# Reshaping a nanobody against a Hamiltosporidium dUTPase

A phenylalanine stands out at this site, an aromatic ring on a strand among histidines, aliphatic side chains and charged residues. It belongs to our target, deoxyuridine 5'-triphosphate nucleotidohydrolase (dUTPase) from Hamiltosporidium. All structures here are computed, and each effect comes from comparing predicted interfaces rather than from measurement.

Target sequence: MTYTIKKIHHDAKVPHRQTSGSAGYDLYTCTSGKIAPETTAFIHTGILLEVPYLTLILPRSGLASKHLIDVSGEYIPPNKLQEIVVCVTNYGKEEFIYNVNDRIAQMVFTFCN

Starting nanobody, 123 residues: QVQLVESGGGLVQAGGSLRLSCAASGFTVSTNTMGWYRQAPGKEREFVAAILPFDGDTYYADSVKGRFTISRDNAKNTVYLQMNSLKPEDTAVYYCAVNRRGAITDPDGADYWGQGTQVTVSS

Structure prediction before any mutation:
């Protein structure tokens, strides 16, 4: 059983647990960029993950209400090594601008038996 | 729009070397996970090697560790597989692939594939 959470970009920020007792972790961008209206972008966290859990990538409520941003519901299978990359669609009329270490999504581990 | 074109395959004697190239267009190799996979006759496609975006960490299947080296040339937008100490078991069609979000060792994680290049290792 392997636990890997590793930075693969010098500006990456290790996912931070939101609160004590929470299964949710904040995901941070490791790059800056822009998402034009009605387009989809893949945003790098620069975090390589391999854990024995099914991992869900979920939106943050503040982004949806404030910027008309949708984070596509995604999952990372258990025991598969991959970078956490967040798929974001801008449904707004204006460019969505993000900066290094902005919180762009959250991840939740599923502890199924 | 996305294209991956492999080259450099051929016939080589056991113990020999080959260098495969994968010219990419429609995306930037240095900001994507790039991989080499291979498929022997009658078998499923299997992972060979990957190079991760940014820092360029590399990963290898156990069967090729120490013998194969994946690398990239960002100016040419090209990925390479240097294959040394080749064995007859390395005979396969070798494919270059880009993986934007999937598991790096899983062929199902790849988004786009090249056409493949044949490598044949004679004893």
């Amino acid at each position: 059983m392997t636990y890997t959470i590793k930075k693969i970009h010098h500006d990456a920020k290790v996912p931070h647990r939101q609160t004590s007792g929470s299964a949710g972790y904040d995901l941070y961008t490791c790059t800056s960029g822009k998402i034009a209206p009605e387009t989809t972008a893949f945003i790098h966290t620069g975090i390589l993950l391999e854990v024995p859990y099914l991992t869900l990538i979920l939106p943050r409520s503040g982004l949806a209400s404030k910027h008309l941003i949708d984070v596509s519901g995604e999952y990372i299978p258990p025991n598969k090594l991959q970078e956490i990359v967040v798929c974001v669609t801008n449904y707004g009329k204006e460019e969505f601008i993000y900066n290094v270490n902005d919180r762009i999504a959250q991840m939740v581990f599923t502890f199924c038996n | 729009q996305v294209q991956l074109v492999e080259s450099g395959g051929g016939l080589v004697q056991a113990g020999g070397s080959l260098r495969l190239s994968c010219a990419a267009s429609g995306f930037t190799v240095s900001t994507n996970t790039m991989g080499w996979y291979r498929q022997a006759p009658g078998k499923e496609r299997e992972f060979v090697a990957a190079i991760l975006p940014f820092d360029g960490d590399t990963y290898y299947a156990d069967s090729v560790k120490g013998r194969f080296t994946i690398s990239r040339d960002n100016a040419k937008n090209t990925v390479y597989l240097q294959m040394n100490s080749l064995k007859p078991e390395d005979t396969a069609v070798y494919y270059c692939a880009v993986n934007r979000r999937g598991a790096i060792t899983d062929p199902d994680g790849a988004d786009y594939w090249g056409q493949g290049t044949q490598v044949t290792v004679s004893s």

Numbering runs sequentially along each chain, without an antibody scheme. At the start, the binder's CDR2 covers target Lys6, Ile8, His9, Cys30, His44, Leu48 and Leu81. Its CDR3 reaches that phenylalanine, target Phe42, along with Glu74, Val85 and the loop from Lys80 to Gln82. In CDR1, the backbone of Thr31 hydrogen-bonds to target His44.

Every substitution is made in the binder. Each trial is compared with the working design, the best one so far.

## Trial 1

Should D57T be considered a predicted gain-of-binding variant? No, the modelled effect is neutral. Asp57 in CDR2 forms a salt bridge with target Lys6, whereas the uncharged Thr57 only grazes it. The bridge seems to add little, perhaps because water competes well for surface charges. The starting nanobody remains the working design.

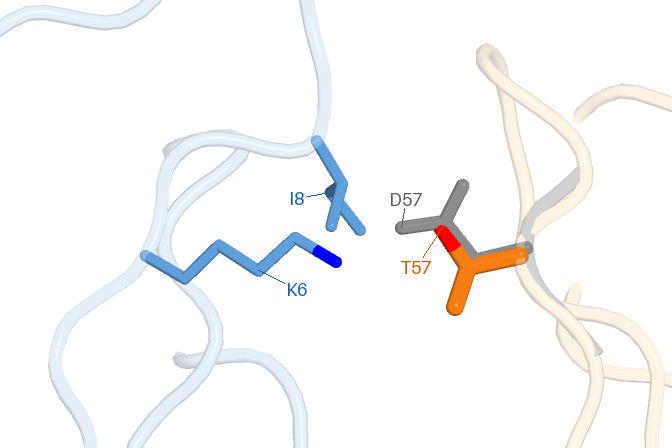
D57T beside target Lys6 and Ile8, with the old side chain gray, the new one orange and the target's residues blue. Throughout, dashed lines are the polar contacts of just the one model drawn; the text counts only contacts that most of the models share.

## Trial 2

Does L52I + D55S + N99S + A103S make the predicted association less stable? No, it becomes more stable. In CDR3, Ser103 keeps alanine's contacts with target Lys80 and Gln82 and adds a hydrogen bond to the backbone of target Leu81. Ser99, like Asn99, has no lasting contact.

In CDR2, position 52 moves from target Leu48 to Ile8, while binder Pro53 loses Ile8. Ser55 preserves the backbone pairing with target Ile8, which needs no particular side chain. The added hydrogen bond may help, but no substitution is isolated. All four are carried forward.

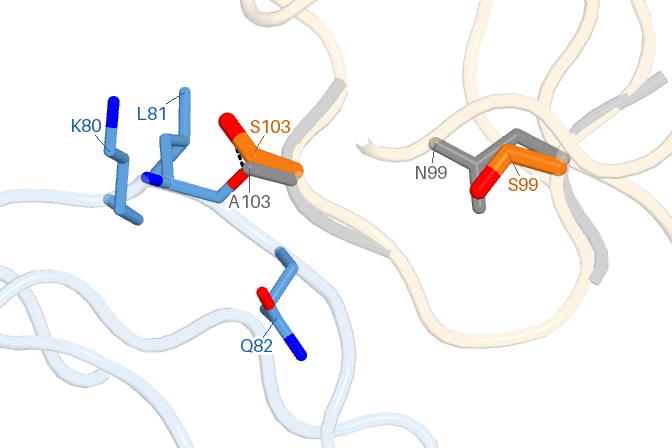
A103S and N99S, with target Lys80, Leu81 and Gln82.

## Trial 3

Is predicted binding lower or higher after S103K? Higher. Ser103 touches target Lys80 and hydrogen-bonds to Leu81 and Gln82. The longer Lys103 concentrates on Gln82, lying against it and hydrogen-bonding to it. Binder Gly102 gains a backbone pairing with target Glu83, although binder Arg101 loses contacts with target Glu74, Gln82 and Val85.

Lysine offers both a hydrocarbon stem and a polar tip, which may suit this polar loop. Lys103 joins the working design.

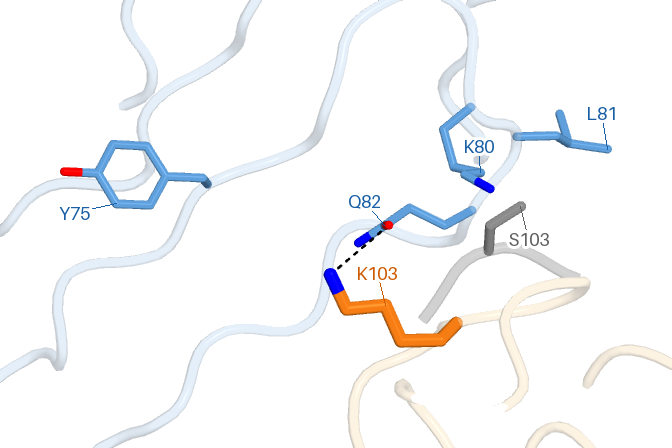
S103K with target Tyr75, Lys80, Leu81 and Gln82.

## Trial 4

Does I52F give the target a stronger predicted partner than the working design? Yes, a stronger one. Ile52 by now touches target Ile8 and Leu48, whereas Phe52 spans Leu48, Leu81 and Gln82. Binder Pro53 regains target Ile8, and binder Asp57 settles against target Lys6 and Leu48.

CDR3 gives up the pairing with target Glu83, the hydrogen bond from Lys103 to target Gln82, and Ile104's contact with target Leu81. The broad ring probably covers the two leucines well enough to outweigh these losses. Phe52 is kept.

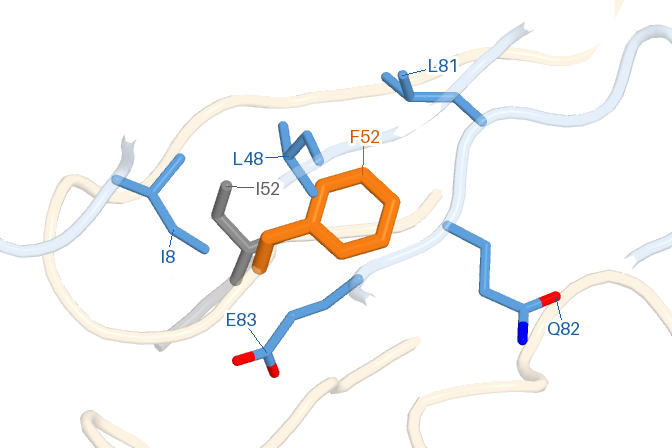
I52F among target Ile8, Leu48, Leu81, Gln82 and Glu83.

## Trial 5

Should Y59W + G102F + K103N + D106G count as a predicted gain in binding? No, it is a large loss, and the complex cannot be modelled reliably. In the working design, Tyr59 rests on target Leu81. Lys103 now forms a salt bridge with target Glu74 and hydrogen-bonds to the backbone of Tyr75, while Gly102 and Asp106 only brush the target.

Asparagine cannot supply that salt bridge, and a ring at 102 may crowd the loop, but the causes cannot be separated. The set is dropped.

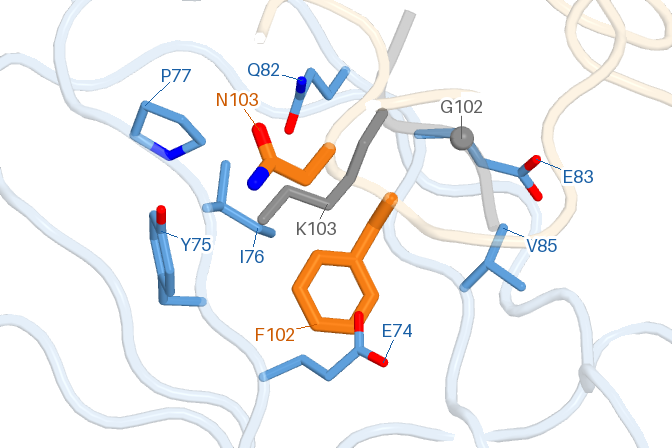
K103N and G102F near target Glu74, Tyr75, Gln82, Glu83 and Val85.

## Trial 6

Does Y59D + R100Q + R101T + G102D destabilize the predicted association? Yes, severely, leaving no trustworthy binding geometry. The set replaces both arginines that lie against target Phe42 and swaps the ring touching target Leu81 for a charge. It also puts an acid at 102, close to target Glu83. Lost packing and charge repulsion are both plausible causes. The working design stands.

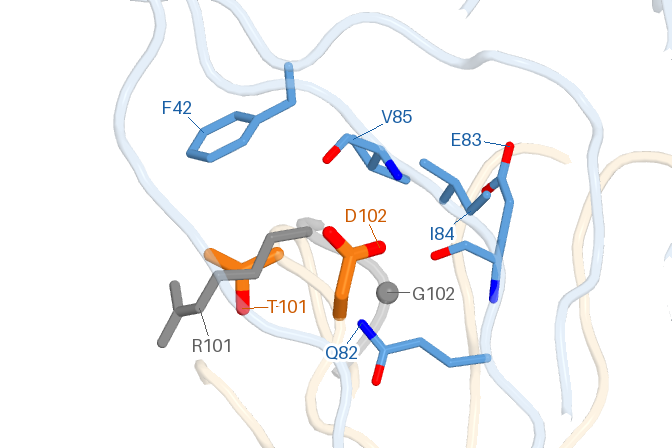
G102D and R101T laid onto the earlier pose, near target Phe42, Gln82, Glu83 and Val85.

## Trial 7

Is modelled binding lower or higher after F54A + D57N + R100A + R101A? Far lower, with no dependable placement of the binder. Phe54 normally contacts target Ile8, His9 and His44, Asp57 pairs with target Lys6, and both arginines meet target Phe42. Trimming large side chains from both loops probably removes too much contact surface, though the share of each is unknown. None is kept.

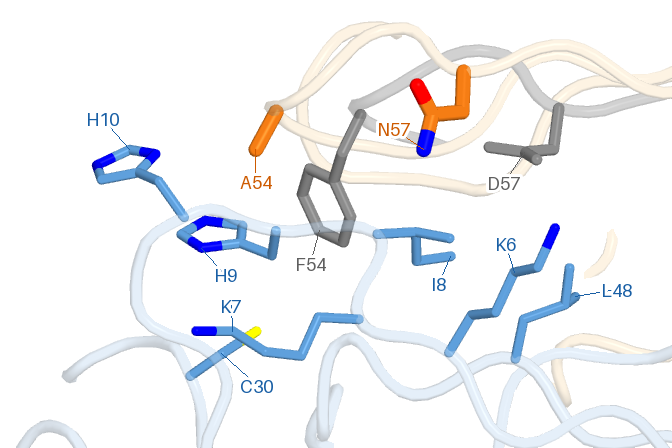
F54A and D57N near target Lys6, Ile8, His9, Cys30 and Leu48.

## Trial 8

Would F52R + D57S + R100E + G102F be expected to give the target a stronger partner? No, a much weaker one, whose position is too uncertain to read contacts from. Arginine replaces the ring covering target Leu48 and Leu81, where a charge is probably unwelcome. The set also removes the acid facing target Lys6, reverses a charge beside target Phe42 and adds bulk at 102. Any of these may contribute, and all are discarded.

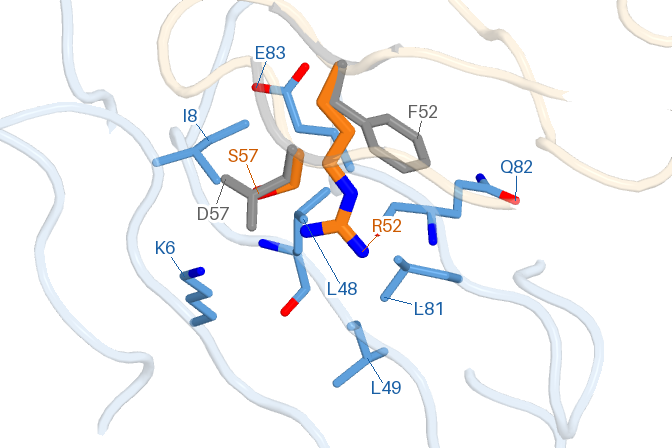
F52R and D57S laid onto the earlier pose, near target Lys6, Leu48, Leu81 and Gln82.

## Trial 9

Is T105G a gain-of-binding variant in the prediction? No, binding is about unchanged. Thr105 in CDR3 only skims target Lys80 and Leu81, and glycine makes no lasting contact. Nearby, binder Lys103 trades its salt bridge with target Glu74 for a hydrogen bond to Gln82, and binder Gly102 pairs again with target Glu83. The loop appears to have alternative arrangements of similar worth. Thr105 stays.

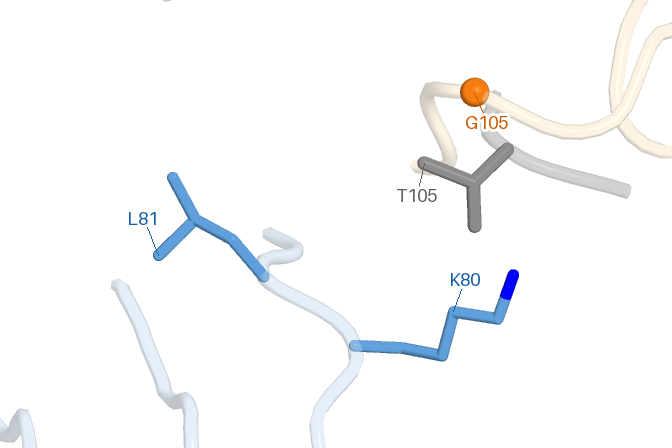
T105G beside target Lys80 and Leu81.

## Trial 10

Does F54K make the modelled association less stable? Yes, much less. Phe54 in CDR2 lies against target Ile8, His9 and His44, but Lys54 retains only His9. Binder Thr31 loses its hydrogen bond to target His44, and Pro53 leaves target Ile8. New contacts from binder Thr33, Phe52 and Pro53 to target Glu83 do not compensate.

A flexible, charged chain seems a poor stand-in for a flat ring between these residues. Phe54 is retained.

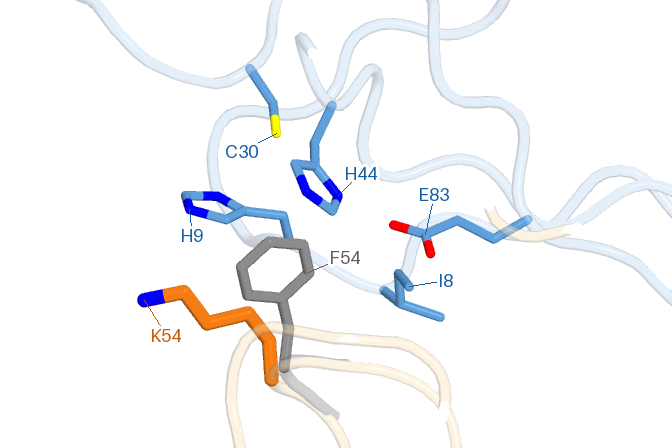
F54K with target Ile8, His9, Cys30, His44 and Glu83.

## Trial 11

Is computed binding lower or higher after F54D? Far lower. Asp54 touches and hydrogen-bonds to target His9 but loses the ring's contacts with Ile8 and His44. The backbone bonds from binder Thr31 to target His44 and from binder Ser55 to target Ile8 also disappear.

Since both charges fare badly here, the likely problem is the missing ring, which a new hydrogen bond cannot replace. The working design is unchanged.

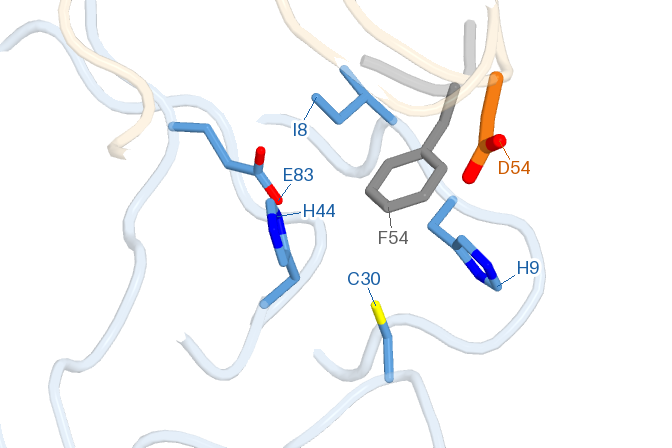
F54D with target Ile8, His9, Cys30, His44 and Glu83.

## Trial 12

Does D57Y + R101K + G102N + D106Y offer the target a stronger predicted partner? No, a weaker one. Tyr57 extends to target Leu81 but has no salt bridge with Lys6. Asn102 touches target Ile76 and hydrogen-bonds to Gln82 and Val85, and Tyr106 meets target Pro77 and Lys80.

Meanwhile, position 101 loses target Phe42, and binder Lys103 loses its salt bridge with target Glu74. The new contacts may be worth less than those displaced, though no single cause is established. The set is not adopted.

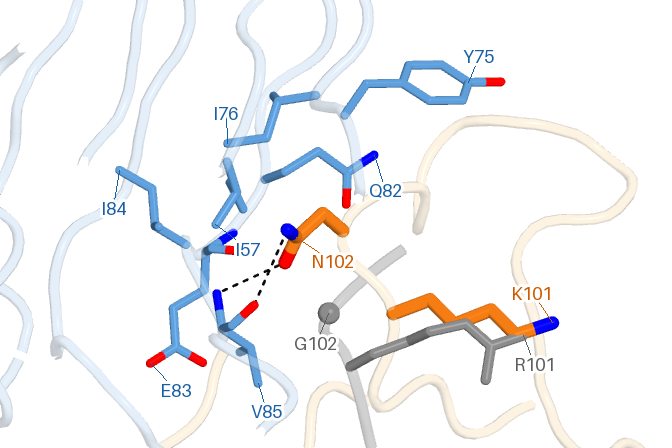
G102N and R101K near target Tyr75, Ile76, Gln82, Glu83 and Val85.

## Trial 13

Should P53I + F54Y + S55R + Y59L be considered a predicted gain? No, it loses binding, and the binder shifts on the target. Ile53 moves to target His9 and His44, while Tyr54 makes only a backbone hydrogen bond to His9. Arg55 leaves target Ile8 for His9, His10 and a salt bridge with Asp11.

Leu59 scarcely reaches target Leu81, and binder Phe52 loses both target leucines. Giving up this hydrophobic cover may explain the decline, so tyrosine at 54 cannot be judged alone. The working design holds.

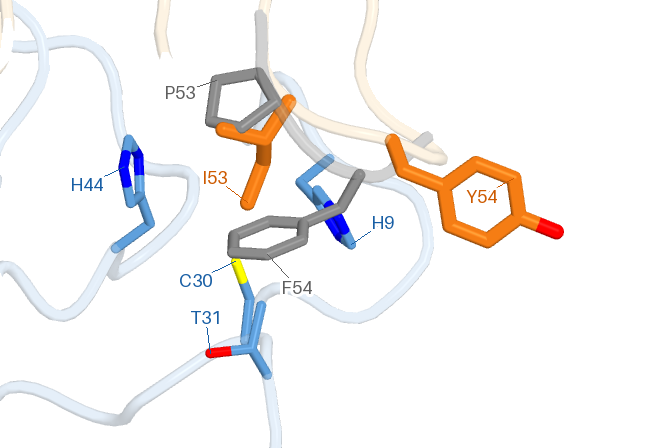
F54Y and P53I near target His9, Cys30 and His44, with the old binder laid onto the new pose.

## Trial 14

Does R100Q make the predicted association less stable? No, stability is about the same. Gln100 in CDR3 rests against target Phe42 as arginine does, suggesting that this contact needs no positive charge. This substitution alone is therefore unlikely to explain trial 6. Arg100 stays.

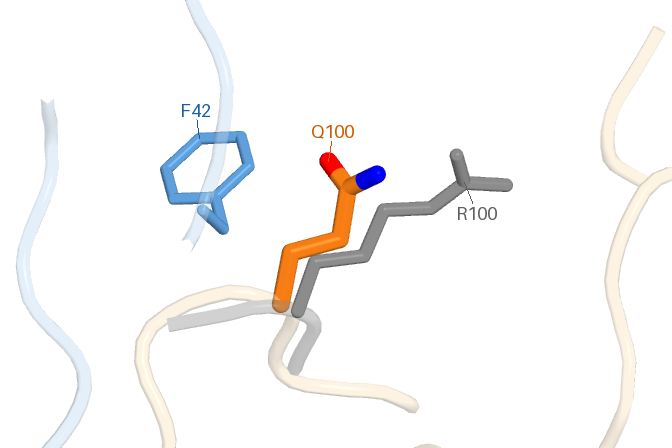
R100Q beside target Phe42.

## Trial 15

Is predicted binding lower or higher after F54L? Much lower. Leu54 keeps target His9 but loses Ile8 and His44, and binder Thr31 again loses its bond to His44. As with lysine, binder Thr33, Phe52 and Pro53 pick up target Glu83.

Leucine is hydrophobic, so that property alone seems insufficient. The breadth and flatness of an aromatic ring probably matter. Phe54 remains.

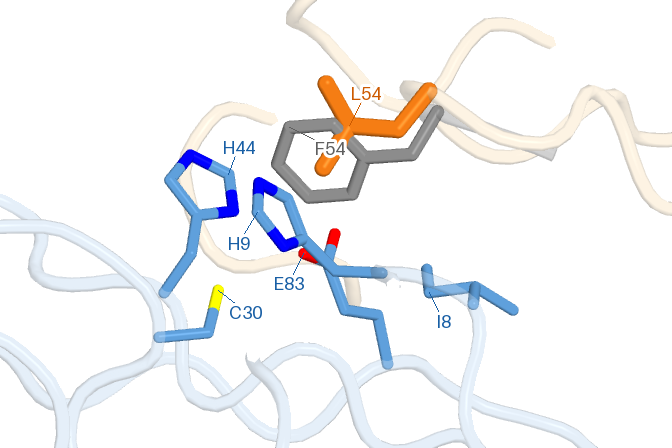
F54L with target Ile8, His9, Cys30, His44 and Glu83.

## Trial 16

Does R100K give the target a stronger partner in the model? No, an equivalent one. Lys100 preserves the contact with target Phe42. Arginine, glutamine and lysine all have methylene groups that can lie against a ring, which may be why they are interchangeable here. The working design keeps Arg100.

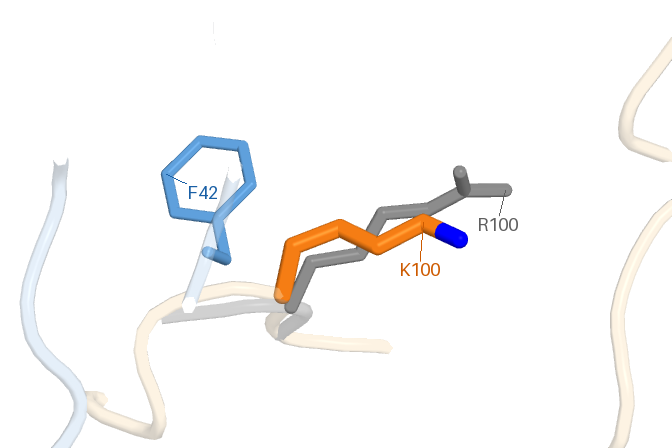
R100K beside target Phe42.

## Trial 17

Should S55A + D57V + R101L + G102H be considered a predicted gain-of-binding variant? No, it loses heavily, and no convincing complex emerges. Ala55 could in principle keep the backbone pairing with target Ile8, but Val57 cannot form a salt bridge with target Lys6. Leu101 shortens a side chain that reaches target Phe42, and His102 adds bulk near target Gln82, Glu83 and Val85. Disturbance of CDR3 is plausible but unproven. The set is dropped.

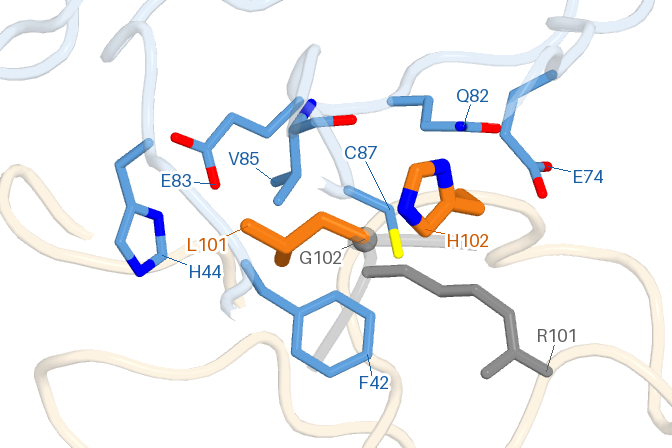
R101L and G102H laid onto the earlier pose, near target Phe42, Gln82, Glu83 and Val85.

## The final design

The best design comes from trial 4 and differs from the start by L52F + D55S + N99S + A103K. Its predicted binding is far better than the starting nanobody's, and its interface is modelled with confidence.

Final sequence: QVQLVESGGGLVQAGGSLRLSCAASGFTVSTNTMGWYRQAPGKEREFVAAIFPFSGDTYYADSVKGRFTISRDNAKNTVYLQMNSLKPEDTAVYYCAVSRRGKITDPDGADYWGQGTQVTVSS

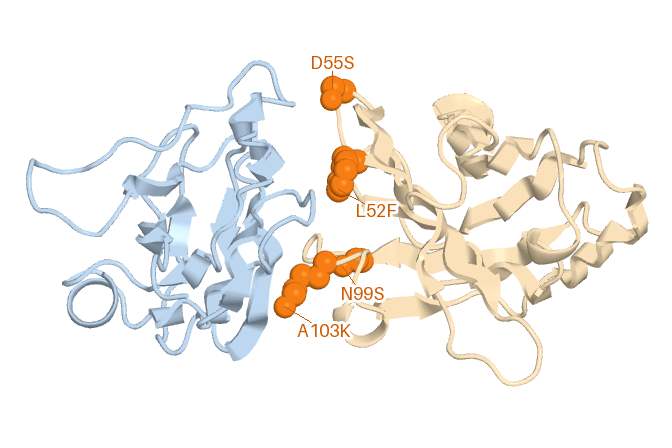
The whole final complex, with the target pale blue, the binder pale orange and the side chains that differ from the start as orange spheres.

## What this target wants

The predictions favor two aromatic anchors in CDR2: Phe54 against target Ile8, His9 and His44, and Phe52 across target Leu48, Leu81 and Gln82. Binder Pro53 and Tyr59 extend that cover, while the backbones of Thr31 and Ser55 hydrogen-bond to target His44 and Ile8.

In CDR3, they favor a long, basic lysine at 103, within reach of target Glu74, Tyr75 and Gln82. Target Phe42 is met by binder Arg101 and by position 100, where arginine, lysine or glutamine serves. The acid at 57 and the threonine at 105 each appear dispensable when changed alone.

Above all, the predictions argue against a charged or aliphatic residue at 54. Replacing Tyr59, Arg101 or Gly102 also calls for caution: every such variant fares worse, although each carries other substitutions too. New contacts elsewhere are not predicted to make up for dislodging the aromatic anchors.